# Single-residue edits to a nanobody designed against a DegV family protein

The target is a DegV family protein from a Dehalococcoidia bacterium.

Target sequence: MAIKVVTDSGADLPAQLAEELGITVVPLYVRFGEEVYRDRVDISEDEFYRRLLHDPVHPSTTQPTPQDFADVYQKLSKEADGIISIHISR

Starting nanobody, numbered sequentially: EVQLQESGGGLVQAGGSLRLSCAASGSISGKKFLGWYRQAPGKQREVVAVIIRGVTPEYVDSVKGRFTISRDNAKNTVYLQMNSLKPEDTAVYYCNVRRRRLDPNEEWGKGTLVTVSS

Predicted starting complex, target first:
Amino acid sequence: MAIKVVTDSGADLPAQLAEELGITVVPLYVRFGEEVYRDRVDISEDEFYRRLLHDPVHPSTTQPTPQDFADVYQKLSKEADGIISIHISR
Amino acid sequence: EVQLQESGGGLVQAGGSLRLSCAASGSISGKKFLGWYRQAPGKQREVVAVIIRGVTPEYVDSVKGRFTISRDNAKNTVYLQMNSLKPEDTAVYYCNVRRRRLDPNEEWGKGTLVTVSS
């Protein structure tokens, strides 16, 4: 029985630990004005902190789209008997 | 979820000082991000001072040397000491305390008003 675990990058799970536990991390989106980045994919944590202090526009964060999750679920379902998803939300 | 209450604002003459307090309903000792922000009328909210990764104070250039962010973990309180105040420092000041770097559902309280008269 293969159970896959999915979370988003807002959980701040260290990348090494996610790899060790076999956890798939779906990136949040980080926006600086018109520039949109996938967290930990297009912009590193260090670069995020650097820009937070020096960019004139405060960054905003948005959750992955339902399609982003659906794409991950569809891919993992080909390899798994079940999926457990842990999302950071209100 | 930690509740935050800002206080210490008021009316002060240019060149004066104020100390802002941000009382948290729970422990702040494990928080990676502690910050003060401000929003002047008609302006976007901007960062003023932050403690990054729980240890590193950083400041926006306009307040360096004048403002000091600090924390008292025993009192679950974050402070902003504001010295040599200028009229352009007039704003509503907000604090934020988070364990996580990103919060897509970020919400802000009422803050505390600081008015610096010339």

All structures and binding outcomes described here come from computation, and none has been measured.

## Round 1: Phe33Tyr

Phe33Tyr, in the binder's CDR1, leaves predicted binding about the same. Phe33 rests against target Leu52, whereas the tyrosine lies against target Tyr49. Elsewhere, binder Asn105 and Glu107 lose their contacts with target Arg90, including the Glu107 salt bridge. The starting design remains the current lead.

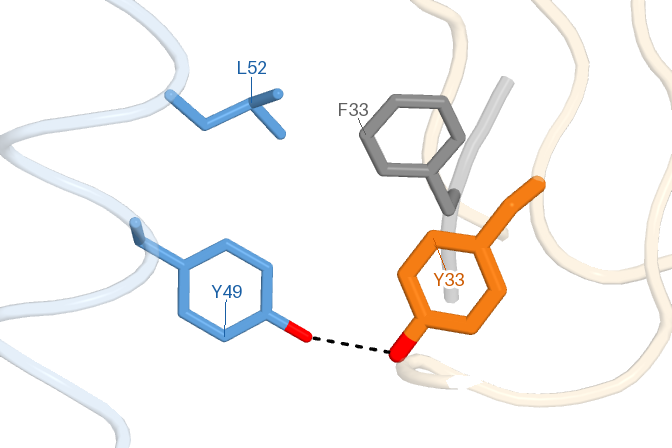
Phe33Tyr, with the old side chain in gray, the new one in orange, and target Tyr49 and Leu52 in blue. The close-ups each come from a single predicted structure, whose polar contacts are dashed; only those that persist from model to model count as bonds in the text.

## Round 2: Leu102Tyr

The predicted effect of Leu102Tyr, in CDR3, is negative. Leu102 sits against a largely nonpolar patch formed by target Leu28, Val30, Asp39, Phe48 and Thr61. The variant cannot be placed reliably on the target, so its contacts are unknown, but the ring may be too bulky for this site. The edit is dropped.

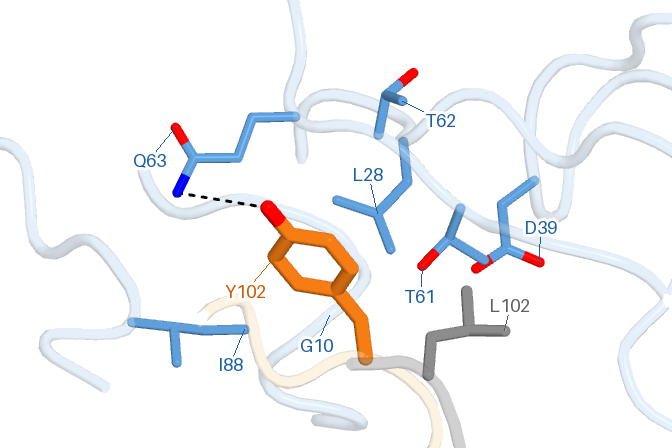
Leu102Tyr among target residues including Leu28, Asp39 and Thr61.

## Round 3: Arg101Tyr

With Arg101Tyr, in CDR3, predicted binding is stronger. Arg101 forms salt bridges with target Asp12, Asp39 and Glu45 and a backbone hydrogen bond to Asp12, but it also lies near the positive charge of target Arg40. Tyrosine retains the arginine's packing against target Glu45, Phe48 and Tyr49 and makes a hydrogen bond to Asp39. A neutral ring plausibly suits these aromatic neighbors while avoiding repulsion from Arg40.

Other contacts shift too: binder Lys32 pairs with target Asp12 and binder Val47 meets target Leu52, while binder Arg100 loses its hydrogen bond to the backbone of target Gly10. This variant becomes the current lead.

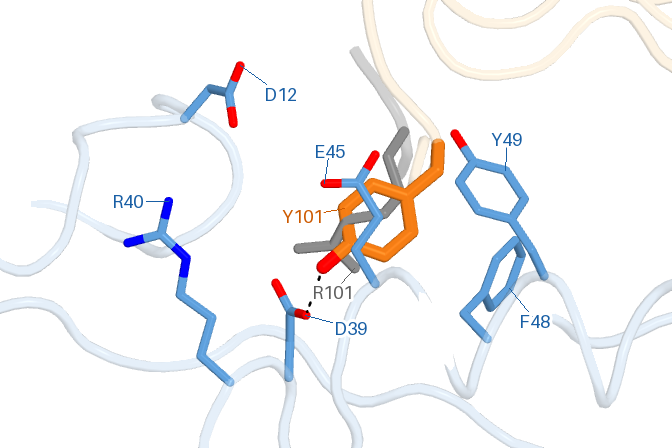
Arg101Tyr with target Asp12, Asp39, Arg40, Glu45, Phe48 and Tyr49.

## Round 4: Arg100His

Arg100His, in CDR3, has an essentially neutral predicted effect. In the current lead, Arg100 hydrogen-bonds to the backbone of target Ser9 and forms salt bridges with target Asp12 and Asp39. Histidine preserves only the packing against target Gly10 and Asp12. Removing a positive charge near target Arg40 may offset the lost polar contacts. Arg100 is retained.

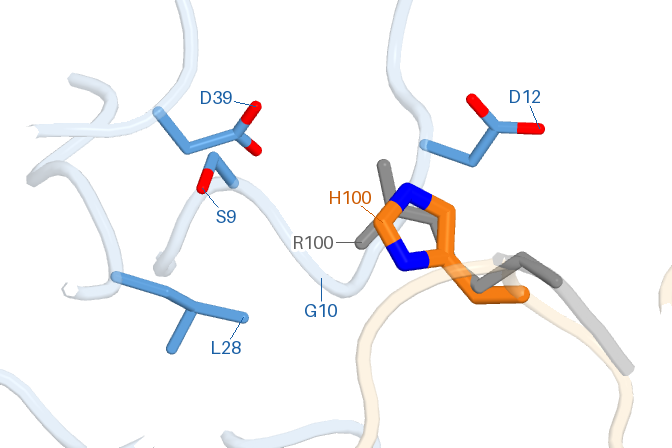
Arg100His beside target Ser9, Gly10, Asp12, Leu28 and Asp39.

## Round 5: Ser29Ala

Predicted binding is about unchanged by Ser29Ala. Neither residue at this CDR1 position makes a lasting contact with the target, which is consistent with the hydroxyl being dispensable. The current lead stays as it is.

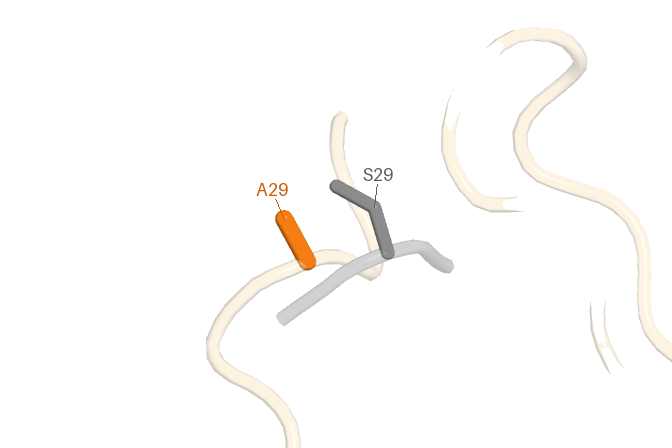
Ser29Ala, with no target residue near enough to be drawn.

## Round 6: Tyr101His

Tyr101His makes predicted binding far weaker. Tyr101 hydrogen-bonds to target Asp39 and lies against target Glu45, Phe48 and Tyr49, whereas the histidine variant has no dependable bound arrangement. The smaller, more polar ring probably cannot both cover the aromatic surface and reach Asp39. Tyr101 is kept.

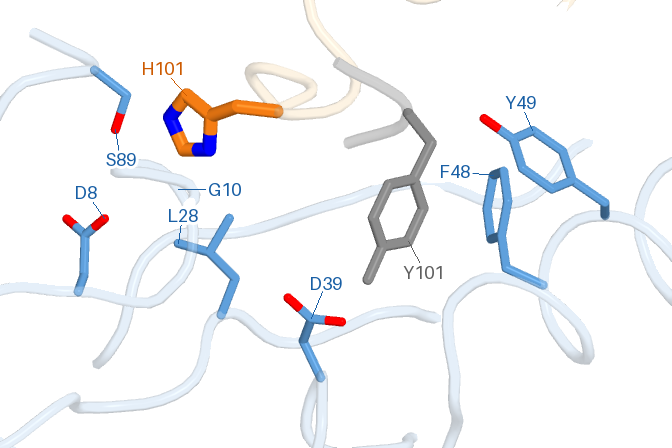
Tyr101His overlaid on the earlier design's pose, with target residues including Asp39, Phe48 and Tyr49.

## Round 7: Tyr101Thr

For Tyr101Thr, the predicted effect is strongly negative. This variant also cannot be positioned with confidence. Threonine is short and branched, and presumably falls short of the span from target Asp39 to Tyr49 that both arginine and tyrosine cover. The current lead again keeps Tyr101.

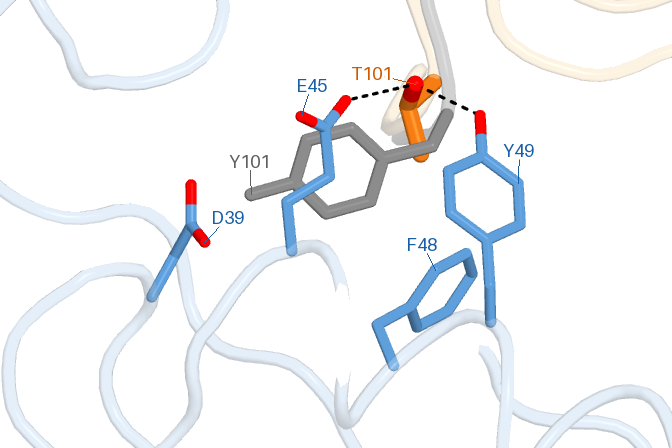
Tyr101Thr with target Asp39, Glu45, Phe48 and Tyr49.

## Round 8: Glu106Gly

Glu106Gly, in CDR3, weakens predicted binding. Glu106 only grazes target His58, and glycine makes no persistent contact, so the contacts explain little. Glycine may make the loop more flexible and costlier to order against the target. The edit is not carried forward.

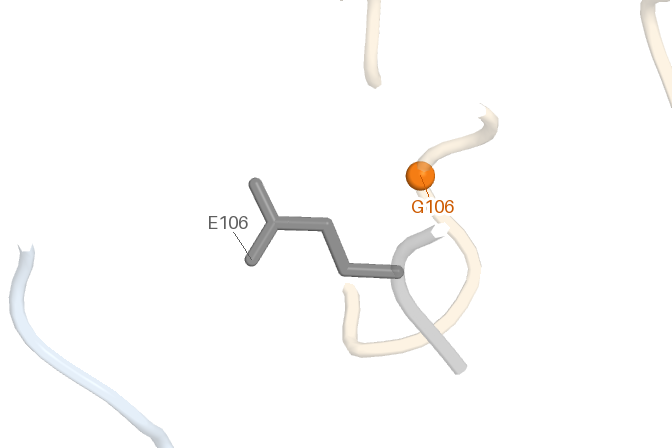
Glu106Gly, with the old binder overlaid on the new pose and no target residue close enough to draw.

## Round 9: Asn105Leu

Asn105Leu, in CDR3, has a negative predicted effect. Asn105 lightly brushes target Gln63, Ser89 and Arg90. Leucine holds none of these contacts, and neighboring binder Pro104 loses its packing against Gln63. A hydrophobic side chain seems poorly matched to this polar edge of the site, and Asn105 stays.

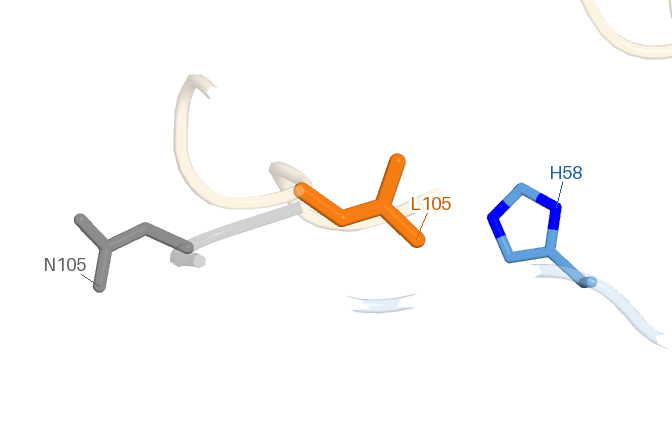
Asn105Leu and target His58, with the old binder overlaid on the new pose.

## Round 10: Arg53Tyr

Predicted binding is much weaker with Arg53Tyr, in CDR2. Arg53 forms salt bridges with Glu45 and Asp46 on a target helix and leans against Tyr49 of the same helix. No trustworthy pose emerges for the variant. The likely cost is the loss of charge pairing, which a neutral ring cannot supply. Arg53 is retained.

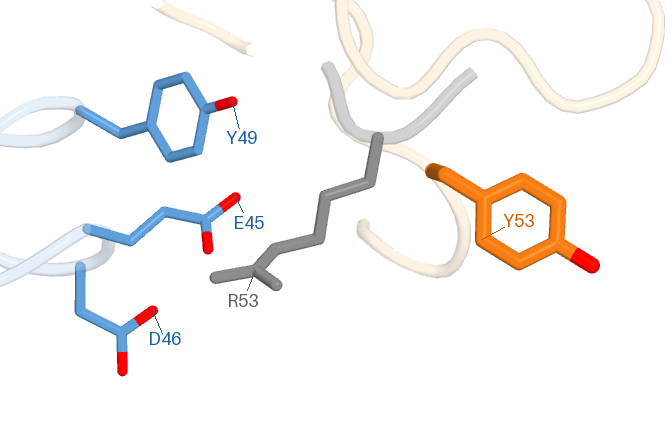
Arg53Tyr beside target Glu45, Asp46 and Tyr49.

## Round 11: Pro104Asn

Pro104Asn, in CDR3, has a large negative predicted effect. Pro104 fits against target Leu28, Thr61, Thr62 and Gln63, while asparagine makes only glancing contact with target Thr61 and Arg90. Binder Arg100 also loses its salt bridge to target Asp12. Proline probably provides both a compact nonpolar surface and a restraint on the loop's shape. The edit is discarded.

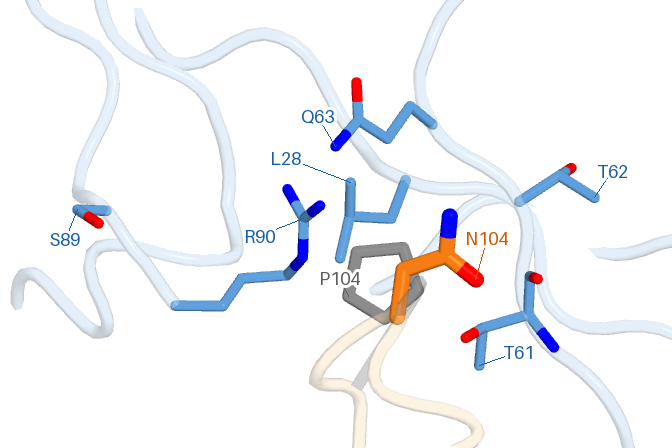
Pro104Asn with target Leu28, Thr61, Thr62, Gln63, Ser89 and Arg90.

## Round 12: Asp103Glu

Asp103Glu, in CDR3, gives weaker predicted binding. Asp103 is in marginal contact with target Thr61, whereas the longer glutamate lies against target Arg90. Meanwhile, binder Arg53 loses its packing and salt bridge with target Glu45. Since the charge is unchanged, the extra length may alter how the binder sits. The current lead keeps Asp103.

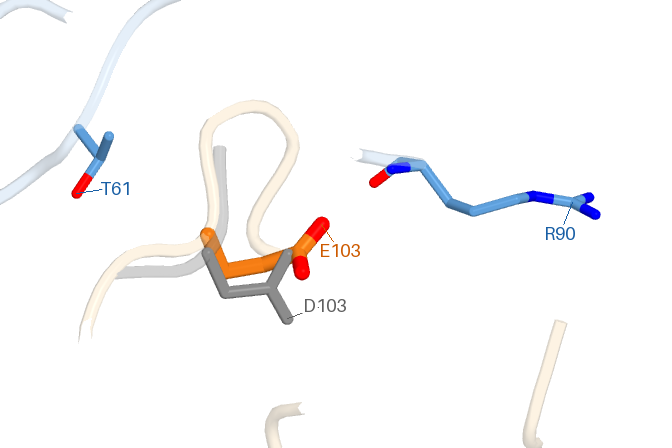
Asp103Glu with target Thr61 and Arg90.

## Round 13: Leu102Ala

The predicted effect of Leu102Ala is positive. Leucine contacts target Leu28, Val30, Asp39, Phe48 and Thr61, while alanine here touches only Thr61. The salt bridge between binder Lys32 and target Asp12 also disappears.

These losses do not explain the gain. Taken with the tyrosine result in round 2, it suggests a crowded site where a small side chain lets CDR3 settle more easily. Leu102Ala joins Arg101Tyr in the current lead.

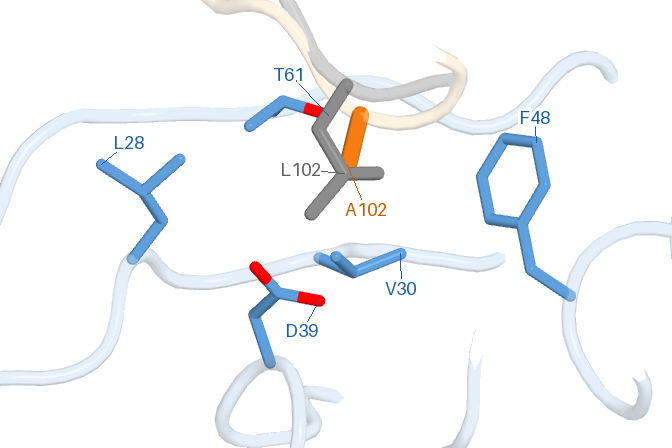
Leu102Ala with target Leu28, Val30, Asp39, Phe48 and Thr61.

## Round 14: Asn105Glu

Asn105Glu makes no appreciable difference to predicted binding. Asparagine skims target Ser89 and Arg90, and glutamate lies more fully against both, though without a salt bridge. Given the leucine result, this position appears to prefer a polar side chain but gains little from closer contact. Asn105 stays.

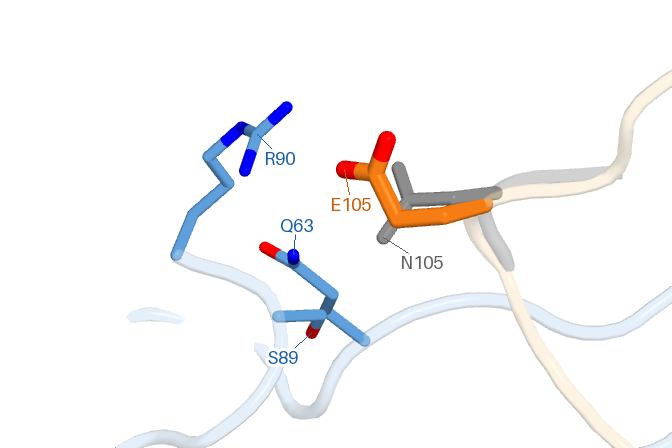
Asn105Glu near target Gln63, Ser89 and Arg90.

## Round 15: Phe33Thr

Phe33Thr strengthens predicted binding. In the current lead, Phe33 lies against target Tyr49 and Leu52. Threonine gives up Leu52 but stays against Tyr49 and adds a hydrogen bond to it. Around it, binder Val50 meets target Leu52, binder Val47 moves from Leu52 to target Leu53, and the backbone of binder Arg53 hydrogen-bonds to Tyr49.

Tyrosine at position 33 brings no gain in round 1, so a hydroxyl alone seems insufficient. Carrying it on a short side chain may let the target helix fit more snugly. The edit enters the current lead.

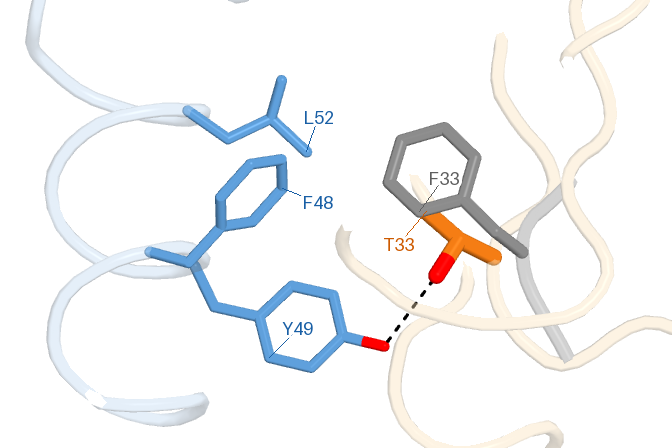
Phe33Thr beside target Phe48, Tyr49 and Leu52.

## Round 16: Arg100Ser

With Arg100Ser, predicted binding is far weaker. Serine still touches target Asp12 but lacks the arginine's salt bridges to target Asp12 and Asp39, its hydrogen bond to Ser9 and its packing on Gly10. Binder Ala102 loses its packing against target Phe48 and Thr61, and binder Pro104 parts from target Thr62. A salt bridge from binder Lys32 to Asp12 and a backbone hydrogen bond from Ala102 to Thr61 evidently do not compensate.

Histidine also lacks the salt bridges yet is tolerated in round 4, so side-chain bulk against Gly10 may matter more than charge, although the two edits are made on different leads. Arg100 is retained.

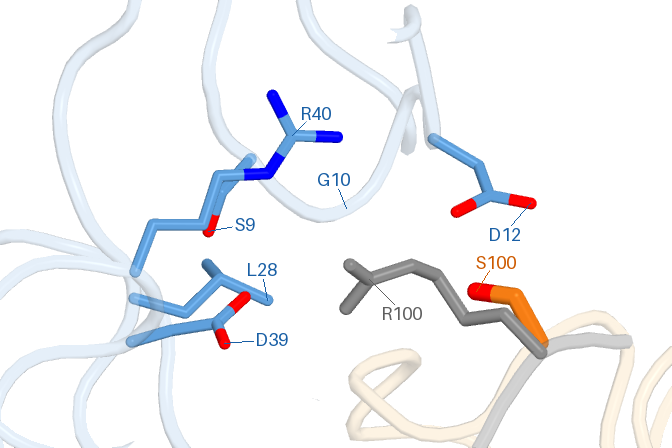
Arg100Ser with target Ser9, Gly10, Asp12, Leu28, Asp39 and Arg40.

## Final design and what the predictions favor

The best design is Phe33Thr/Arg101Tyr/Leu102Ala. Its predicted binding is far stronger than that of the starting nanobody, and its interface is modelled with confidence.

Final sequence: EVQLQESGGGLVQAGGSLRLSCAASGSISGKKTLGWYRQAPGKQREVVAVIIRGVTPEYVDSVKGRFTISRDNAKNTVYLQMNSLKPEDTAVYYCNVRRRYADPNEEWGKGTLVTVSS

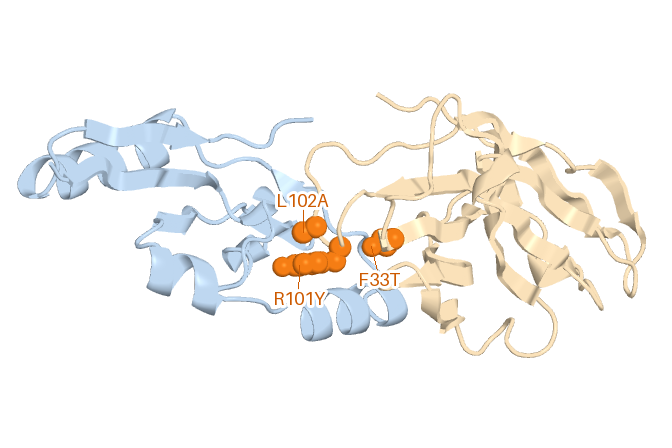
The final complex, with the target in pale blue, the binder in pale orange, and the side chains of Phe33Thr/Arg101Tyr/Leu102Ala as orange spheres.

The predictions favor an interface carried largely by CDR3. Binder position 101 does best with tyrosine, which covers target Phe48 and Tyr49 and hydrogen-bonds to Asp39. Position 100 calls for a sizeable polar side chain, arginine or possibly histidine, against target Gly10 and Asp12. A small residue is favored at 102, and proline at 104 against target Thr61 to Gln63.

Along the target helix, the predictions favor a short hydrogen-bonding residue at binder position 33, facing target Tyr49, and arginine at 53, paired with target Asp46. Binder Val47, Val50 and Ile52 supply nonpolar cover for target Tyr49, Leu52 and Leu53.

The binder edits to avoid, by these predictions, are serine at 100, shorter side chains at 101, tyrosine at 53 or 102, and asparagine at 104. Even lightly contacting CDR3 positions are constrained, with glutamate at 103, leucine at 105 and glycine at 106 all weakening predicted binding.